Substitutions in a minibinder against a DUF1934 domain-containing protein

The target is the DUF1934 domain-containing protein from Negativicoccus succinicivorans.

Target sequence: MKAVIITVNTLQRDENGQEESIELTTKGTYEKQGDVQILCYDESSLTGLTGTRTTLKLFPHSLVLMRDGKITQQQEFLPGTSQKSLYETPFGNVTLTMYTHELTHTLTNGEGEIELRYDVALEGVHANYNELIIRSREDGTN

Starting binder sequence: MEEEEEEEFDFRISINLLRRFLKFIIRHNRKKFEDLAKQLQEVLDSNDLFNLEYLEKLYDLIEKLMEANGGKFPKIYEALKKIVEALMEAQQ

Here is the predicted structure of the unmutated complex.
Amino acid sequence: MKAVIITVNTLQRDENGQEESIELTTKGTYEKQGDVQILCYDESSLTGLTGTRTTLKLFPHSLVLMRDGKITQQQEFLPGTSQKSLYETPFGNVTLTMYTHELTHTLTNGEGEIELRYDVALEGVHANYNELIIRSREDGTN
Amino acid sequence: MEEEEEEEFDFRISINLLRRFLKFIIRHNRKKFEDLAKQLQEVLDSNDLFNLEYLEKLYDLIEKLMEANGGKFPKIYEALKKIVEALMEAQQ
């Protein structure tokens, strides 16, 4: 398990073309288990998910996002497919459906980038288009 | 003197979920139910979600919009009502 600095850039676009973007830079961890690379970090008020820990499992051709804490979720992103997840909140559960347009990554030994483009549907109705860019680098402090 | 023994209510996650779900139903209903969607947007823009009168108006508008659209997205409307109820209880 290696200490890393993770930068998460999110762009969200609604049906009217209105865009919102968020950048989070935080400390996290990196590890590799077989051919699966794992990034883990805590969410913050910037993302509206304070009290939630996010784990990203990067497979060669897919990405699994897991959230645990105030929000519970497990979401697969597999290019060219729609995948459902249960978005569990203190006020009830809702179904998300993610259609993944593209997943590219250059992550090696905790350094590099993951880029994801997808659409989100909430309870079966399209909500927004998303771009997610995750950059990771070794935390060089000892 | 009686101390609170229950878990601390997390206003931040509640408000963020409220805003996310409210934006969704506003955008989905903007064309068909423009007046109700506009009123909901005005309450959301007021940035006064700790005001009981605004929370009561918000609850009423959510119910009116749910009825107008035939109960579409029942889980979203249920979550919205629960969040608003929790916020109102926290004010009392």
């Amino acid at each position: 398990m290696k200490a890393v600095i993770i930068t998460v850039n999110t762009l969200q676009r609604d049906e009217n073309g209105q865009e919102e973007s968020i950048e989070l830079t935080t400390k996290g961890t990196y590890e590799k288990q077989g051919d699966v690379q794992i990034l883990c970090y805590d969410e913050s008020s910037l993302t509206g998910l304070t009290g939630t820990r996010t784990t990203l499992k990067l497979f060669p051709h897919s990405l699994v996002l897991m959230r645990d804490g105030k929000i519970t979720q497990q979401q697969e992103f597999l290019p060219g497919t729609s995948q459902k997840s249960l978005y569990e909140t203190p006020f009830g559960n809702v179904t998300l459906t993610m259609y993944t347009h593209e997943l590219t990554h250059t992550l090696t030994n905790g350094e590099g980038e993951i880029e994801l483009r997808y659409d989100v549907a909430l309870e079966g109705v399209h909500a927004n288009y998303n771009e997610l860019i995750i950059r990771s680098r070794e935390d060089g402090t000892n | 003197m009686e101390e609170e023994e229950e878990e601390e209510f997390d206003f931040r996650i509640s408000i963020n979920l409220l805003r996310r779900f409210l934006k969704f139903i506003i955008r989905h209903n903007r064309k068909k139910f423009e007046d109700l969607a506009k009123q909901l947007q005005e309450v959301l823009d007021s940035n006064d979600l700790f005001n009981l009168e605004y929370l009561e108006k918000l609850y009423d508008l959510i119910e009116k919009l749910m009825e107008a659209n035939g109960g579409k997205f029942p889980k979203i409307y249920e979550a919205l009502k629960k969040i608003v109820e929790a916020l109102m209880e926290a004010q009392q």

All structures and outcomes here are computed predictions, and none has been measured in an experiment.

The first candidate makes Phe73→Pro and Gln91→Leu in the binder. Phe73, in a loop, rests against target Val125, while Gln91, in helix 4, has no persistent target contact. The candidate scores below the starting design, which stays as the incumbent. Neither new residue holds a contact. Binder His28 reaches Val125 instead, but Phe21 loses target Val94 and Leu122, and Ile76 loses target Glu123. Removing the aromatic ring may loosen this hydrophobic region.

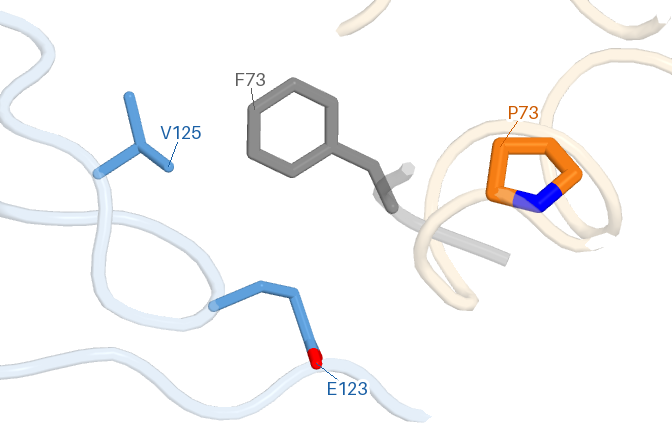
Phe73→Pro near target Glu123 and Val125, with the old side chain in gray, the new one in orange and target residues in blue. In every panel, a dashed line is a polar contact in that particular model; only those that persist from model to model count as bonds in the text.

Next come Ile13→Leu in helix 1 and Ile83→Phe in helix 4. Ile13 lies against target Leu49 and Ile71, and Ile83 against target Phe91. The predicted loss is large, and the pair is dropped. No reliable binding pose emerges, so there are no new contacts to examine. A phenyl ring at 83 might crowd Phe91, though the leucine could also contribute.

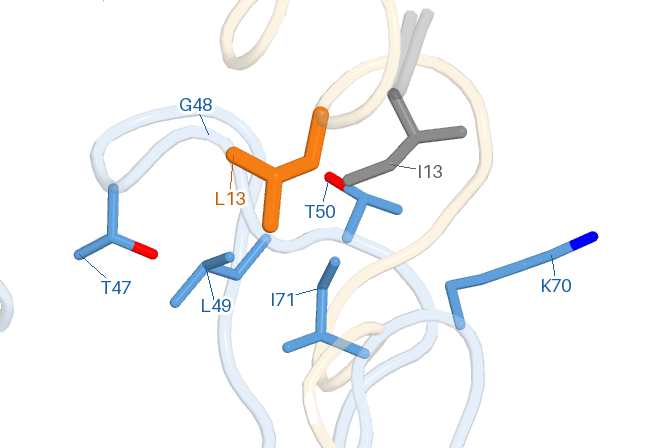
Ile13→Leu, overlaid on the earlier pose, near target Leu49, Lys70 and Ile71.

Ile13→Phe is paired with Lys82→Asn, replacing the isoleucine beside target Leu49 and Ile71 and a helix 4 lysine that leans on target Phe91. Predicted affinity increases, and this candidate becomes the incumbent. Phe13 gives up Leu49 but spans target Lys70, Ile71, Pro90 and Phe91. Asn82 stays against Phe91 and hydrogen bonds to its backbone. Broader nonpolar coverage and the added polar contact are both plausible causes, and their shares cannot be separated.

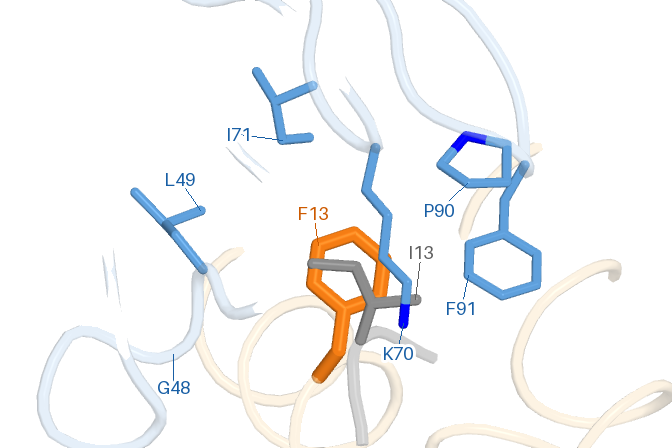
Ile13→Phe among target Lys70, Ile71, Pro90 and Phe91.

Phe24→Arg and Ile83→Met change a helix 1 ring that covers target Leu122 and Val125 and the isoleucine touching target Phe91. This candidate scores far below the incumbent and yields no dependable pose. Placing a charge on a hydrophobic patch is probably costly, and methionine may fit poorly where a compact, branched side chain sat.

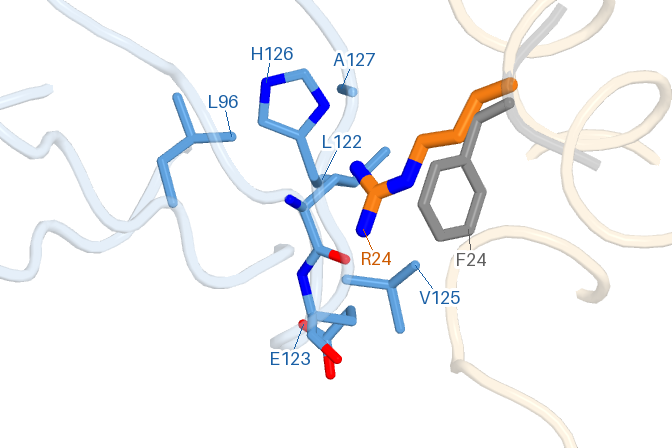
Phe24→Arg, overlaid on the earlier pose, near target Leu122, Val125 and Ala127.

The next substitutions are Arg20→Pro and Phe24→Ile, both in helix 1. Arg20 hydrogen bonds to the backbone of target Thr47, and Phe24 meets target Leu122 and Val125. The pair is predicted to be neutral, and the incumbent stands. Pro20 has no lasting contact, while Ile24 touches Leu122, Val125 and target Ala127. The arginine's bond seems dispensable, and an aliphatic group appears adequate at 24. Proline usually strains a helix, but no net cost shows here.

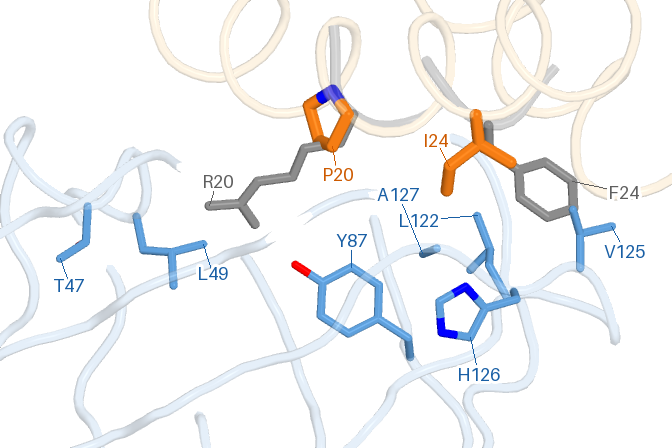
Phe24→Ile and Arg20→Pro with target Thr47, Tyr87, Leu122, Val125 and Ala127.

Asp10→Phe and Lys75→Arg alter a loop aspartate that forms a salt bridge with target Lys70 and a helix 4 lysine lying against target Glu123. The combination is predicted to be deleterious and is set aside. Phe10 only grazes target Phe91. Arg75 keeps Glu123 and hydrogen bonds to target Thr95, and binder Phe9 reaches target Thr50. These additions may not repay the lost salt bridge, or the bulky arginine may itself be a burden.

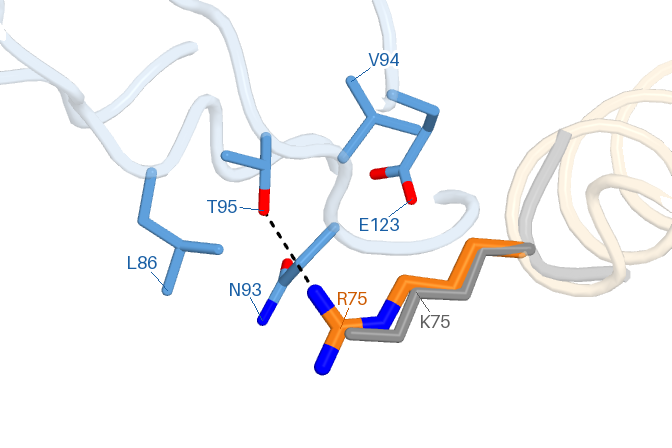
Lys75→Arg near target Thr95 and Glu123.

Ser14→Gly and Phe21→Tyr act on helix 1, where the serine touches target Phe91 and the phenylalanine touches target Val94. Predicted affinity is essentially unchanged, so neither is kept. Gly14 hardly reaches Phe91, and binder Leu17 loses it, while Tyr21 contacts Val94 and target Leu122. Binder Arg12 and Phe13 also pick up target Gly48, with Arg12 bonding to the backbone of target Ser45. The gains and losses may simply cancel.

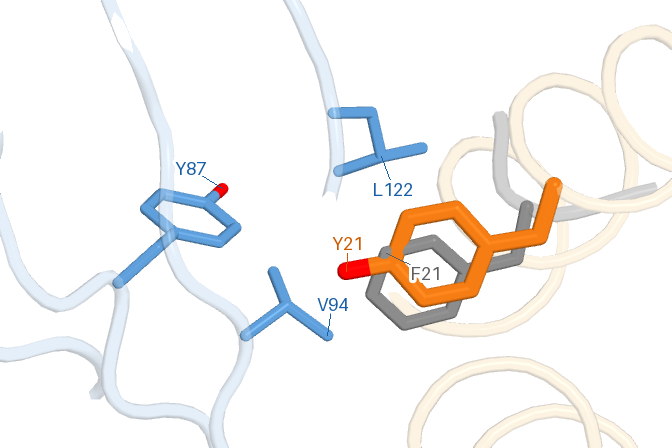
Phe21→Tyr beside target Tyr87, Val94 and Leu122.

Asn16→Asp is combined with Lys75→Gly. Asn16, in helix 1, sits against target Gly48, and Lys75 against target Glu123. The result is a predicted gain, and both substitutions enter the incumbent. Asp16 only brushes Gly48. The backbones of Gly75 and neighboring Ile76 now hydrogen bond to Glu123, and binder Ala79 settles onto target Phe91. Removing the side chain at 75 probably lets helix 4 approach more closely, although a contribution from Asp16 is not excluded.

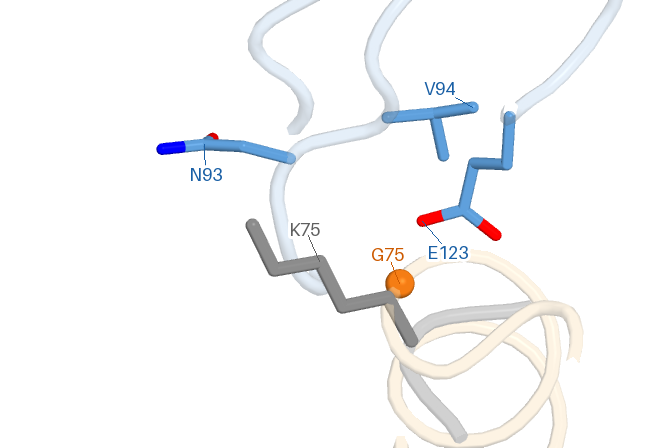
Lys75→Gly near target Asn93, Val94 and Glu123.

Phe13→Trp and Pro74→Leu follow. Phe13 covers target Lys70, Ile71, Pro90 and Phe91, while Pro74, at the start of helix 4, scarcely touches target Glu123. Predicted affinity decreases sharply, and the incumbent is retained. Trp13 keeps those partners and adds a hydrogen bond to the backbone of target Thr50. The Leu74 backbone bonds to Glu123, but the bond from Ile76 disappears. The contacts do not explain so large a drop; an oversized indole or a disturbed helix start could be involved.

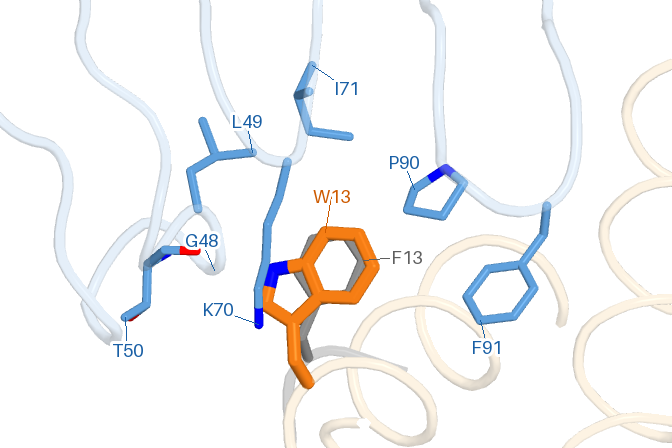
Phe13→Trp among target Thr50, Lys70, Ile71, Pro90 and Phe91.

Leu17→Met and Pro74→Tyr replace a helix 1 leucine nestled against target Thr89 and Phe91 and the proline at the edge of target Glu123. They are predicted to destabilize the complex and are not carried forward. Met17 keeps the leucine's partners, but binder Phe9 loses Phe91. Once more, the backbone at 74 bonds to Glu123 while Ile76 lets go. The repeat suggests that proline's rigid ring helps position the start of helix 4.

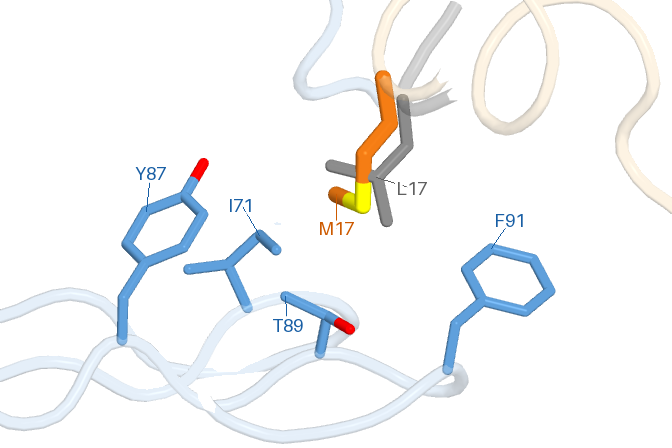
Leu17→Met beside target Thr89 and Phe91.

Arg20→Trp and Arg27→Lys both lie in helix 1. Arg20 by now only skims target Thr47 and Tyr87, whereas Arg27 contacts target Glu15 and Ala127 and hydrogen bonds to the Ala127 backbone. The candidate scores level with the incumbent and does not replace it. Trp20 lies against Tyr87 and target Leu122, and Lys27 preserves the Glu15 contact and the backbone bond. Either long, basic side chain seems to serve at 27, and the extra surface at 20 brings no evident reward.

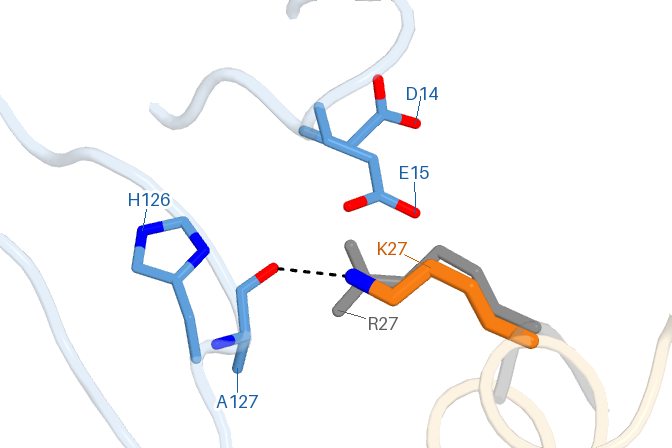
Arg27→Lys near target Asp14, Glu15 and Ala127.

Phe9→Val and Asp16→Gln change a loop ring touching target Phe91 and the aspartate just within reach of target Gly48. There is no clear predicted gain or loss, and the incumbent holds. Val9 makes no regular contact, while Gln16 lies against Gly48 and hydrogen bonds to the backbone of target Ser45. The longer amide may offset the missing ring, or both positions may matter little.

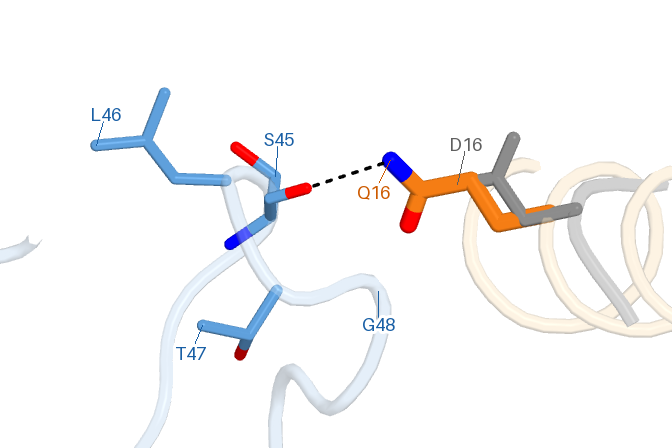
Asp16→Gln near target Ser45 and Gly48.

Asp16→Asn restores the starting residue near target Gly48, and Phe73→Lys replaces the ring on target Val125. The pair is predicted to be deleterious and is discarded. Asn16 makes only glancing contact with target Ser45 and Gly48, and Lys73 finds no stable partner. Binder His28 reaches Val125 and Ala86 reaches target Phe91, but Ala79 loses Phe91, and Ile76 loses both target Leu122 and its bond to target Glu123. As with proline at 73, removing the ring probably unsettles the nearby packing.

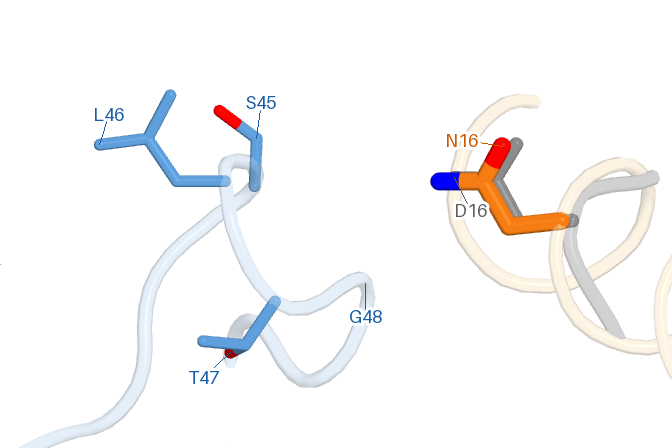
Asp16→Asn near target Ser45 and Gly48.

Arg12→Met and Phe21→Leu are tried in helix 1. Arg12 has no consistent target contact, and Phe21 touches target Val94. The predicted effect is neutral, leaving the incumbent in place. Neither new side chain engages the target, and binder Leu17 slips off target Phe91. The contact between position 21 and Val94 therefore appears less important than its hydrophobic character might suggest.

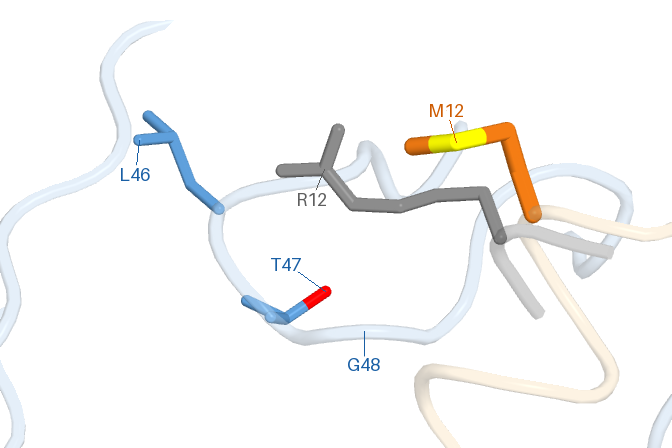
Arg12→Met near target Leu46, Thr47 and Gly48.

Glu78→Met and Ile83→Val both face target Phe91 from helix 4, the glutamate marginally and the isoleucine directly. This candidate scores about even with the incumbent and is not adopted. Met78 stays marginal, Val83 maintains the contact, and binder Asp16 draws closer to target Gly48. A smaller β-branched side chain seems sufficient at 83.

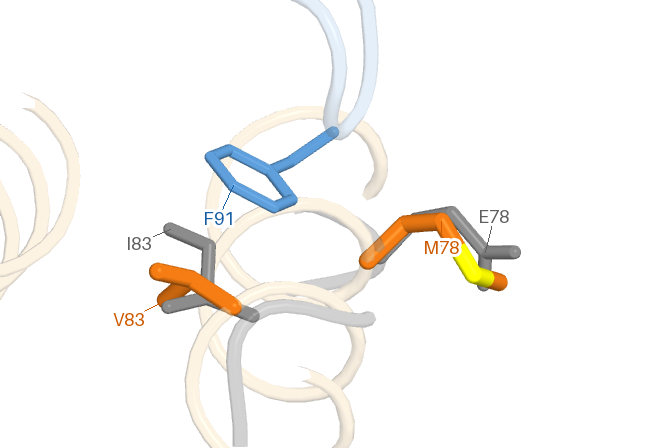
Ile83→Val and Glu78→Met beside target Phe91.

Leu18→Gly in helix 1 and Ile62→Val in helix 3 shorten residues with no sustained target contact. Predicted affinity decreases, so both are rejected. The replacements also stay clear of the target, while binder Phe9 loses target Phe91 and His28 gains target Val125. The cause is probably indirect, since glycine weakens helices and both substitutions may leave gaps in the binder's own packing.

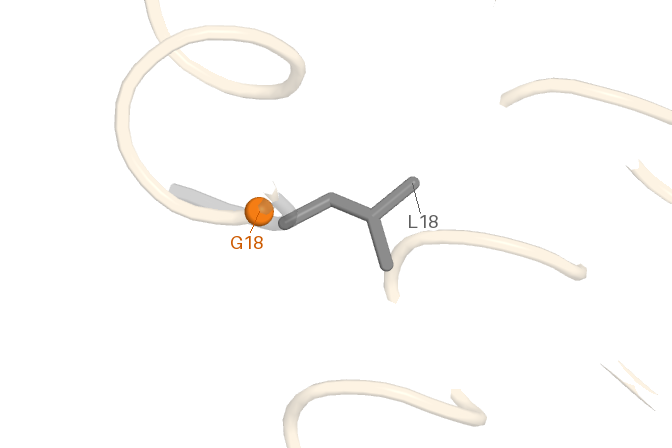
Leu18→Gly, with no target residue near enough to be drawn.

Glu78→Lys and Ile83→Thr reverse a charge at the fringe of target Phe91 and add a hydroxyl where isoleucine meets that ring. The candidate is predicted to be neutral, and the incumbent remains. Lys78 is still peripheral, Thr83 keeps the contact, and binder Ala86 gains Phe91 as Ala79 loses it. Together with the valine result, this suggests that compact, branched shape matters more at 83 than strict hydrophobicity.

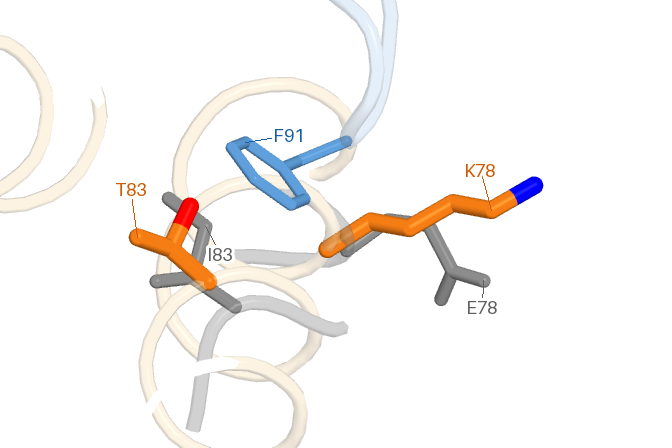
Ile83→Thr and Glu78→Lys beside target Phe91.

Phe24→Trp and Pro74→Ala replace the ring over target Leu122, Val125 and Ala127 and the proline bordering target Glu123. The pair is predicted to destabilize the complex and is not kept. Both new residues retain the old contacts, and binder His28 gains Val125. However, Gly75 loses its bond to Glu123, and Ile76 parts from target Val94 and Leu122. The larger ring may push helix 4 away, or the helix may again be missing its proline.

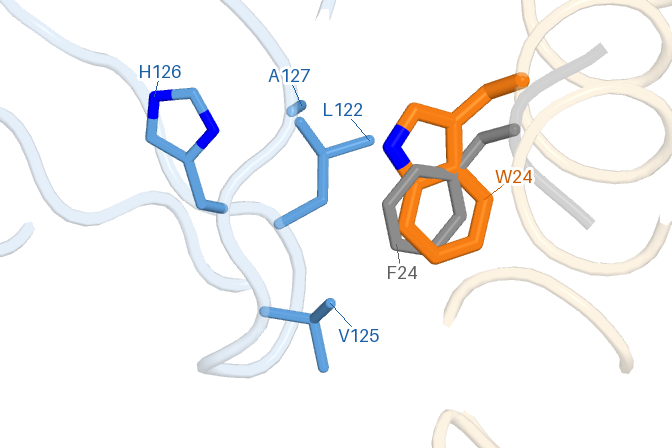
Phe24→Trp against target Leu122, Val125 and Ala127.

The best design overall carries Ile13→Phe, Asn16→Asp, Lys75→Gly and Lys82→Asn. It scores far above the starting design, and its interface is predicted with confidence.

Final binder sequence: MEEEEEEEFDFRFSIDLLRRFLKFIIRHNRKKFEDLAKQLQEVLDSNDLFNLEYLEKLYDLIEKLMEANGGKFPGIYEALKNIVEALMEAQQ

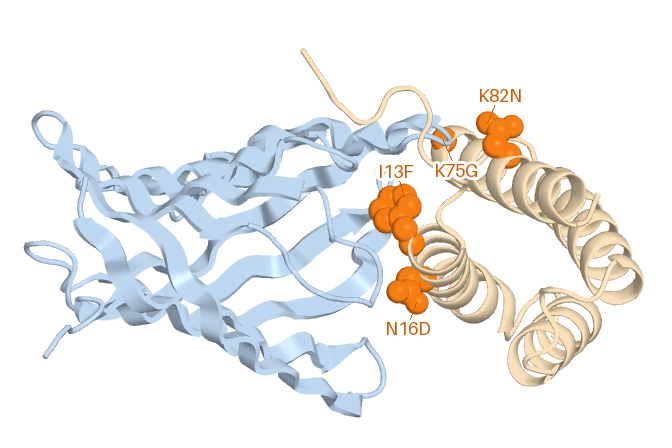
The final complex, with the target in pale blue, the binder in pale orange and side chains that differ from the start as orange spheres.

Because the substitutions come in pairs, preferences at single positions remain inferences. The predictions favor a binder that surrounds target Phe91, chiefly with Phe13, Leu17, Asn82 and residue 83, supported by Phe9, Ser14 and Ala79. Phenylalanine at 13 also reaches target Lys70, Ile71 and Pro90, and asparagine at 82 supplies a hydrogen bond to the target backbone. Position 83 suits the β-branched isoleucine, valine or threonine.

A second hydrophobic patch, target Val94, Leu122, Val125 and Ala127, favors phenylalanine or isoleucine at binder position 24, together with Phe73 and Ile76. Beside it, Pro74 and Gly75 appear to let the binder's backbone hydrogen bond to target Glu123. At the edges, the predictions favor keeping Asp10 paired with target Lys70 and a basic residue at 27 near target Glu15 and Ala127. Binder positions 12, 20, 21 and 78 look tolerant.

The predictions argue against replacing Phe73 or Pro74, and against thinning the binder's own packing at 18 and 62. They also disfavor candidates with leucine or tryptophan at 13, arginine or tryptophan at 24, or phenylalanine or methionine at 83, even where the added bulk preserves that position's contacts.